The target is ADP-ribose pyrophosphatase from Cyanophyceae, possibly a single domain of it.

Target sequence: MTNTIALSKSLPIVQWEKFFDQFSGDNRGRHIAIEIIDSELGDQELIKNAPLLAMIYDRPDKGNSLAIEVGKDQMNYAHTVDSPTEISTAQNASGDIVAIWIADAAGRKTLVKLEA

Starting binder sequence: SLIDKIRRQQRLAKRYMSPEGREKLDEAMDRFFNATTPEEGYEAIREVEELLKEELPNHPDLPLLALYMKRQVERLQ

In silico complex, binder last:
């Protein structure tokens, strides 16, 4: 029994802003993919491979949104998740975050996959 | 609902558009929701796609609005 299962952790909402501020600093430049899972469209790949610039949560008094910004030297694109309701992280055996799941009020799920 | 997803995606796209672009998008969306044939619906979708390419080239969210609109036309047939 030597294999380690990746851990999944739901983030309390009060921690989202601080978590993403730190996550952005720690993971800037890591390549990511972004997929959505939607009841009407099924699985859709929005970004296949791009360097992360930042993930920014705006509190409800700032718009209640999570922006996923990508770009090498400056922001090329941002994907915005409006009204996120649940955010979970997945870690590998080393404790590195390898995926982030975001559910929103519209029932869409957004998956951010981080490459090693 | 699918209509709610279309309206939400319209609002998100408008955040990144010029005032003129927002007005043109609203007009095309009005034609879409007032369409009485699938052909009128698809024509409105093409207008939206061209406007989004012009205002928001290479934006990751560009295909979602048009995809939802195509799904809506398909459901009504």

All structures are computed, and every effect on binding comes from a calculated interface score rather than an experiment.

## Mutant 1: P60I

Binder P60, in helix 4, packs against target I47 and Y77. P60I is predicted to strengthen binding and is carried forward. The isoleucine keeps those contacts, reaches target A78 and H79, and forms a backbone hydrogen bond with A78. Binder N58 and D61 gain hydrogen bonds to the backbone of target A78 and T80, respectively, and binder L12 meets target D82, although binder L64 leaves target L46. Unlike proline, isoleucine has a backbone NH, which probably helps this segment pair with the target strand.

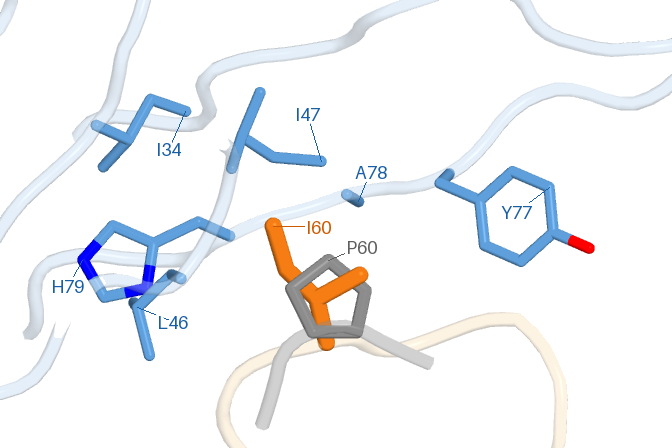
P60I near target I47, Y77, A78 and H79, with the old side chain gray, the new one orange and target residues blue. Dashes in these pictures mark polar contacts in a single prediction; a bond that most other predictions lack is treated as absent in the text.

## Mutant 2: L12K

In helix 1, binder L12 rests on target T80 and D82. L12K is predicted to be harmless but no improvement, so it is not kept. The lysine forms a salt bridge with D82 and a hydrogen bond to the T80 backbone, while binder D61 loses its own bond to that backbone. The gains and losses may cancel.

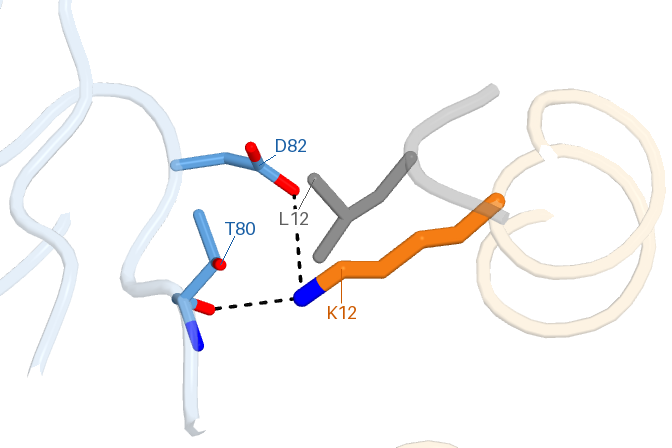
L12K with target T80 and D82.

## Mutant 3: D61N

Binder D61, in helix 4, packs on target H79 and hydrogen-bonds to it and to the backbone of target T80. With D61N, the binder is far less likely to bind, by the model. No reliable complex emerges. Asparagine is nearly the same size as aspartate, so the negative charge or the hydrogen-bonding pattern of the carboxylate seems important.

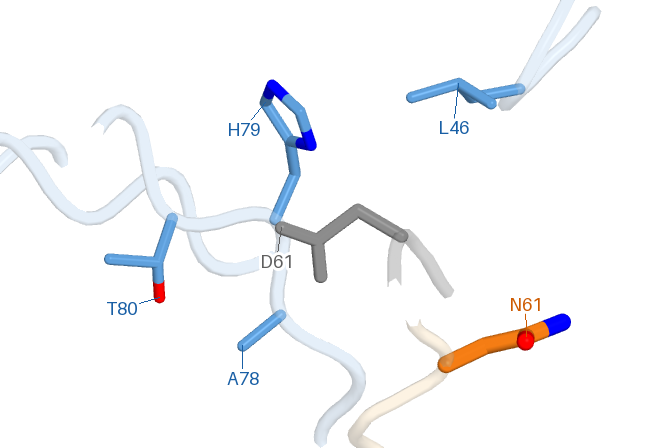
D61N, overlaid on the earlier pose, near target H79 and T80.

## Mutant 4: N58A

Binder N58, in the loop before helix 4, shares a backbone hydrogen bond with target A78. N58A is expected to hurt greatly, leaving the binder's placement uncertain. Alanine could make the same backbone bond, so that contact does not explain the result. The asparagine side chain may hold the loop in shape.

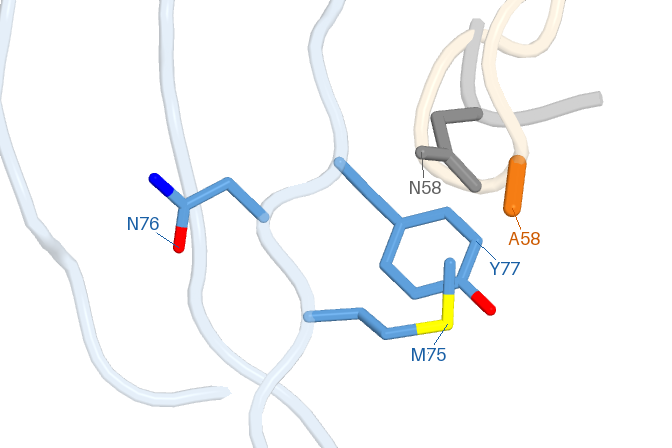
N58A, overlaid on the earlier pose, near target M75, N76 and Y77.

## Mutant 5: L2N and Y16F

Binder L2, in helix 1, packs against target E40, and the binder's loop residue Y16 grazes target T80. The combination of L2N and Y16F is far inferior by the score, with no dependable binding mode. Either the lost leucine packing or the missing tyrosine hydroxyl could be responsible.

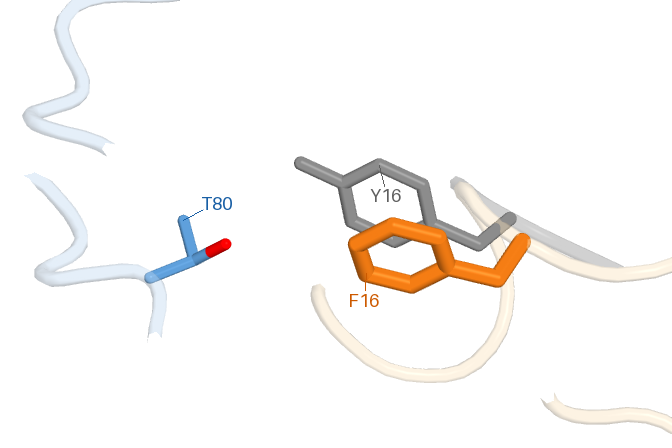
Y16F, overlaid on the earlier pose, beside target T80.

## Mutant 6: Y16F and L67Q

Y16F again alters the binder's light contact with target T80, now alongside L67Q in helix 4, where the leucine lies against target L41. Together they are predicted to weaken binding sharply. The model cannot place this binder with confidence. Glutamine is a poor partner for a hydrophobic leucine, but Y16F is common to this mutant and the previous one and could account for both results.

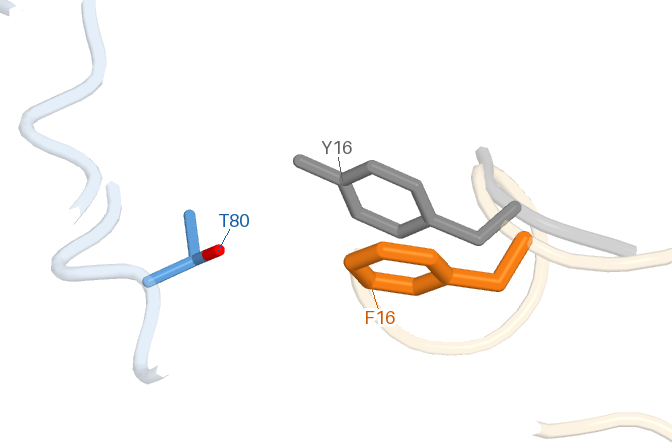
Y16F, overlaid on the earlier pose, with target T80.

## Mutant 7: Y68Q and R75D

In helix 4, binder Y68 hydrogen-bonds to target D38 and packs on D38, E40 and L41, while binder R75 forms a salt bridge with E40. Y68Q with R75D is predicted to be very harmful, and no convincing complex forms. Removing the ring and placing a negative charge near E40 are both plausible causes.

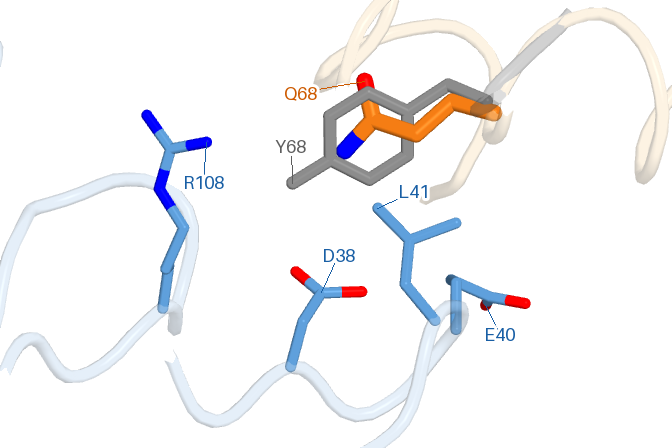
Y68Q, overlaid on the earlier pose, among target D38, E40, L41 and R108.

## Mutant 8: D61R

D61R replaces the binder aspartate that bonds to target H79 and the T80 backbone. By the model, this mutant is much less likely to bind than the best design so far. Its position on the target is unresolved. Both a neutral amide and a long positive side chain fare badly here, suggesting a need for the small acidic group.

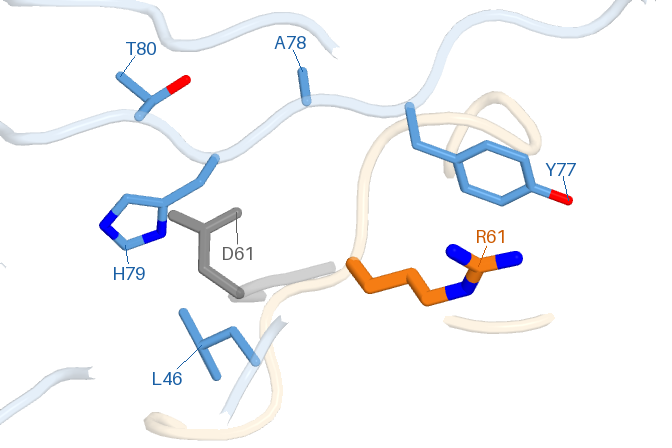
D61R, overlaid on the earlier pose, near target A78, H79 and T80.

## Mutant 9: P57A and L64F

The binder's loop residue P57 brushes target Y77, and binder L64, in helix 4, packs on target I36. P57A with L64F is inferior by the score. The alanine still only brushes Y77, whereas the phenylalanine spreads across target I36, L41, L46 and R108. Binder R15 gains a hydrogen bond to the backbone of target G63, and binder L12 loses target D82. The wider packing does not explain the decline; the ring may fit awkwardly, or the loop may loosen without proline.

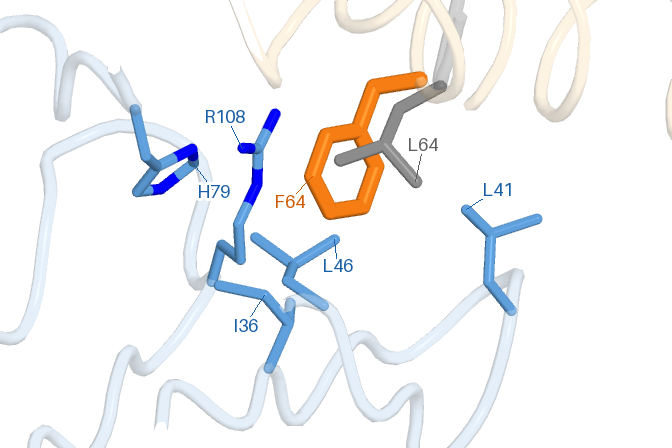
L64F among target I36, L41, L46 and R108.

## Mutant 10: R15Y, Y68E and R75H

Binder R15, in helix 1, pairs with target D82, binder Y68 covers target D38, E40 and L41, and binder R75 pairs with E40. R15Y, Y68E and R75H together are expected to hurt severely. No trustworthy pose is found. The substitutions remove positive charges and add a negative one opposite an acidic surface, a likely mismatch, although their separate shares are unknown.

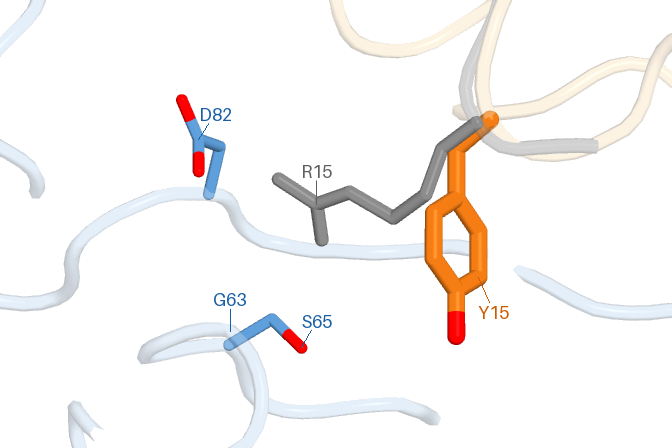
R15Y, overlaid on the earlier pose, near target G63, S65 and D82.

## Mutant 11: R71L

Binder R71, in helix 4, makes only slight contact with target E40 in the best design so far. R71L is predicted to weaken binding greatly, and the model settles on no clear arrangement. So light a contact hardly explains this, but the arginine bridges to E40 in the starting design, and its charge may attract the acidic loop even at a distance.

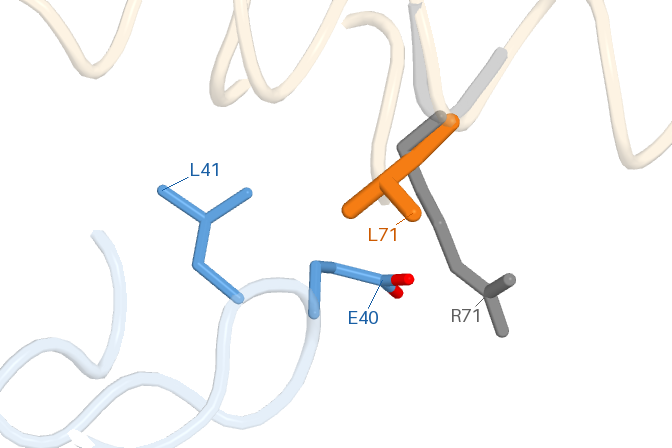
R71L, overlaid on the earlier pose, beside target E40 and L41.

## Mutant 12: N58L and I60M

Binder N58 and I60 both make backbone hydrogen bonds with target A78, and I60 also packs on target I47, Y77, A78 and H79. The score rates N58L with I60M far inferior. The complex is poorly defined. Since N58A alone has a similar effect, losing the asparagine may suffice, and methionine at position 60 cannot be judged separately.

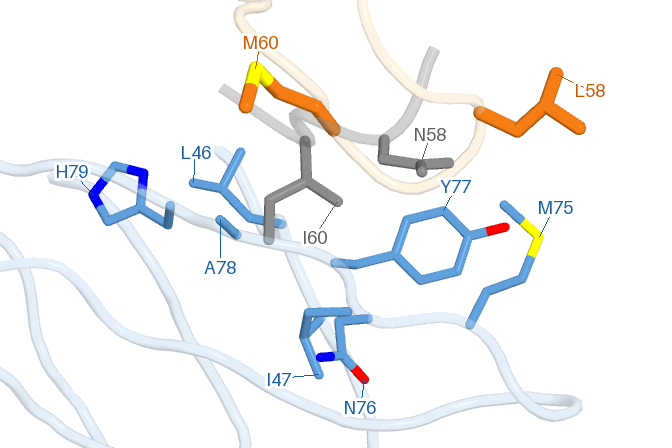
N58L and I60M, overlaid on the earlier pose, near target I47, Y77, A78 and H79.

## Mutant 13: L64F and Y68D

Binder L64 sits against target I36, and binder Y68, a helical turn away, lies over target D38, E40 and L41. L64F with Y68D is predicted to be strongly harmful and yields no credible pose. L64F still allows a defined complex in mutant 9, which casts suspicion on Y68D: it trades the ring for a carboxylate facing acidic residues.

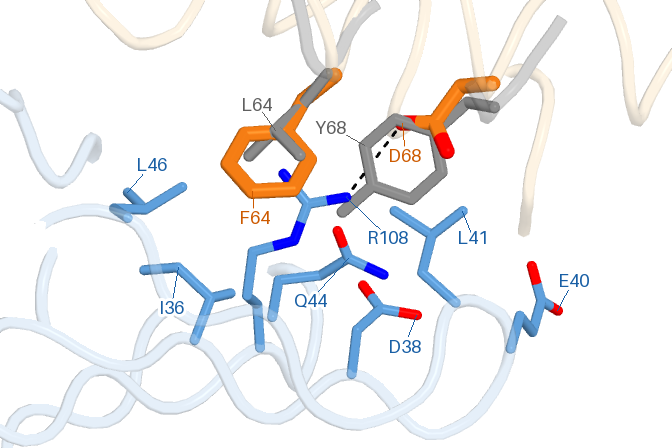
L64F and Y68D near target I36, D38, E40, L41 and L46.

## Mutant 14: L12T and L56G

Binder L12 packs on target T80 and D82, while the binder's loop residue L56 has no lasting target contact. L12T with L56G is predicted to strengthen binding greatly, and both are carried forward. The threonine keeps only T80, and the glycine stays clear of the target. Binder R15 now forms a salt bridge with target D58, hydrogen-bonds to target S65 and packs on T80, while binder R8 leaves target A106. A smaller residue at 12 may make room for R15, or glycine may relax the loop; neither is tested alone.

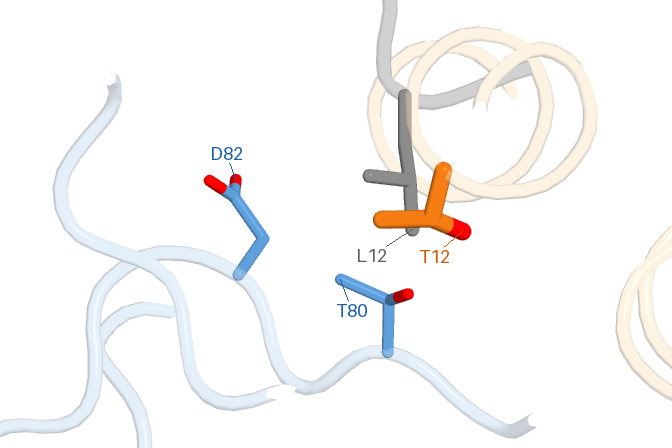
L12T with target T80 and D82.

## Mutant 15: D4W

Binder D4, in helix 1, makes no persistent contact with the target. D4W is expected to hurt and is set aside. The tryptophan packs on target A106, as does binder R8, which also hydrogen-bonds to the backbone of target D82. These additions do not account for the loss, though a large ring against a small loop alanine may remain too exposed.

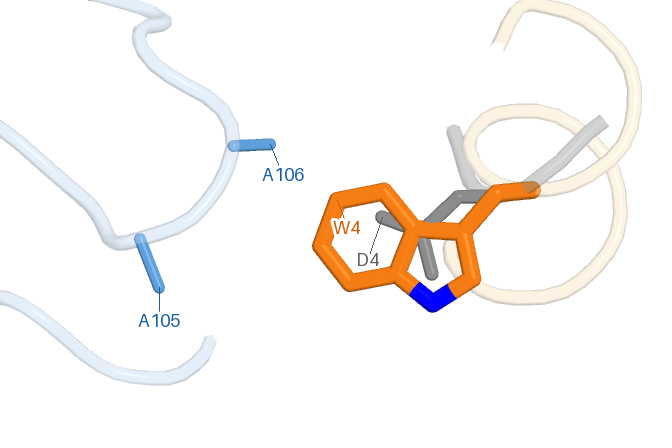
D4W beside target A105 and A106.

## Mutant 16: P57R and L76S

Binder P57 lightly touches target Y77, and binder L76, near the end of helix 4, has no regular target contact. P57R with L76S makes the design far less likely to bind, by the model, with no well-defined docking position. Direct contacts offer little explanation. Serine may destabilize the helix or its packing within the binder.

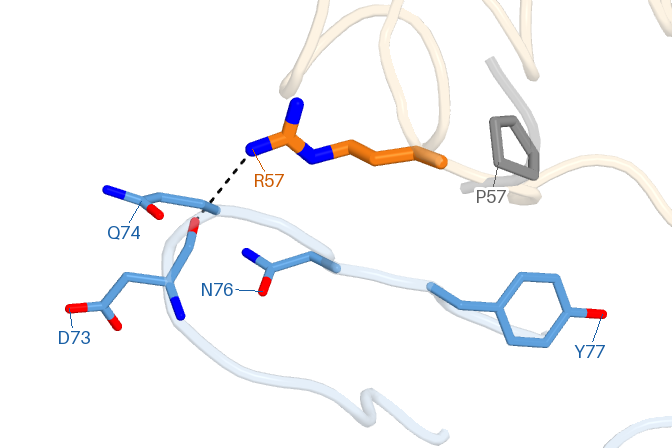
P57R near target D73, Q74, N76 and Y77.

## Mutant 17: P57R, P63M and R75K

P57R, at the binder position that skims target Y77, now accompanies P63M and R75K in helix 4. Binder P63 has no steady partner on the target, and binder R75 pairs with target E40. This mutant is superior by the score and becomes the best design so far. Binder R57 packs on target M75 and forms a backbone hydrogen bond with target A78, M63 grazes target L46, and K75 preserves the salt bridge. Binder R11 loses its bridge to target D82, and binder I60 loses packing on target I47 and A78. Replacing the prolines may improve backbone pairing and helix geometry, but the credit cannot be divided. The tolerance of R57 here points to L76S as the likelier problem in mutant 16.

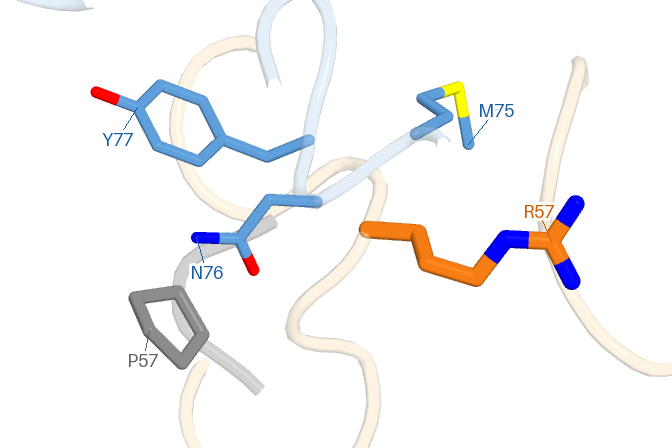
P57R near target M75, N76 and Y77, with the old binder overlaid on the new pose.

## Mutant 18: Q9M

Binder Q9, in helix 1, hydrogen-bonds to target R108. Q9M leaves predicted binding about the same and is not adopted. The methionine only skirts R108, but binder R11 regains its salt bridge with target D82, and binder T12 packs on D82. These gains may offset the lost hydrogen bond.

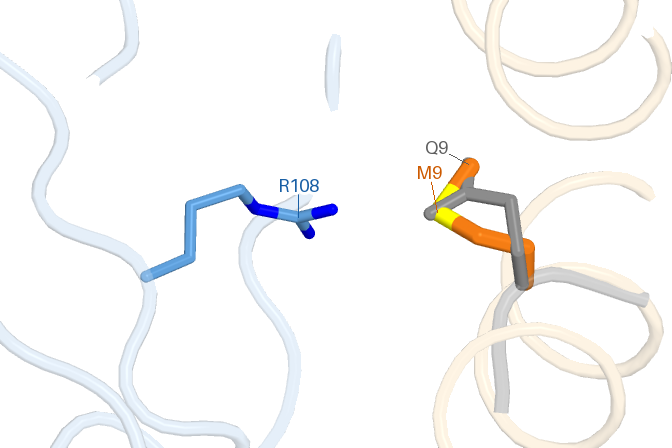
Q9M beside target R108.

## Final design and target preferences

The best design overall is mutant 17, which carries L12T, L56G, P57R, P60I, P63M and R75K. It is far superior to the starting design by the score, and its interface is predicted with confidence.

Final binder sequence: SLIDKIRRQQRTAKRYMSPEGREKLDEAMDRFFNATTPEEGYEAIREVEELLKEEGRNHIDLMLLALYMKRQVEKLQ

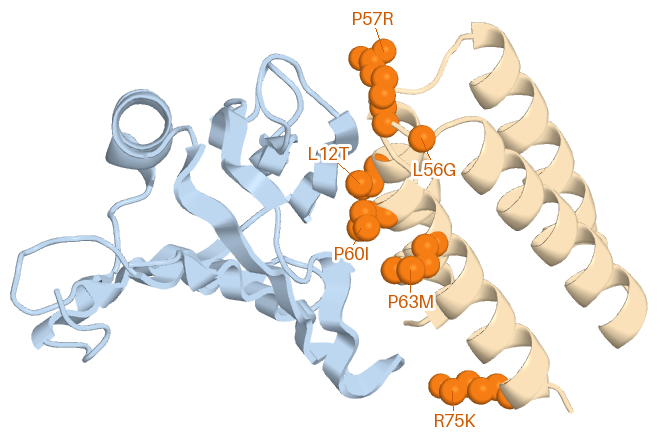
The final complex, with the target pale blue, the binder pale orange and side chains that differ from the start as orange spheres.

Along the target strand from Y77 to T80, the predictions favor backbone pairing with A78, made in the final design by binder R57, together with isoleucine rather than proline at binder position 60. They favor keeping binder D61 against target H79 and T80, and binder N58, probably for loop shape. Nearby, binder Y16 hydrogen-bonds to target E69 and packs on target M75 and A78.

The target's acidic residues appear to want positive partners: binder K5 for D38, R8 for D82, R15 for D58, and R71 and lysine or arginine at 75 for E40. The R15 bridge to D58 appears when binder T12 and G56 are introduced together. Binder L64 and L67 cover hydrophobic target L46 and L41, while binder Y68 packs across target D38, E40 and L41 and hydrogen-bonds to D38 and R108. The evidence for these leucines and Y68 comes only from combined substitutions.

The predictions argue against replacing binder N58, D61 or R71, placing acidic side chains opposite target D38 and E40, or adding bulky rings merely to enlarge the contact area.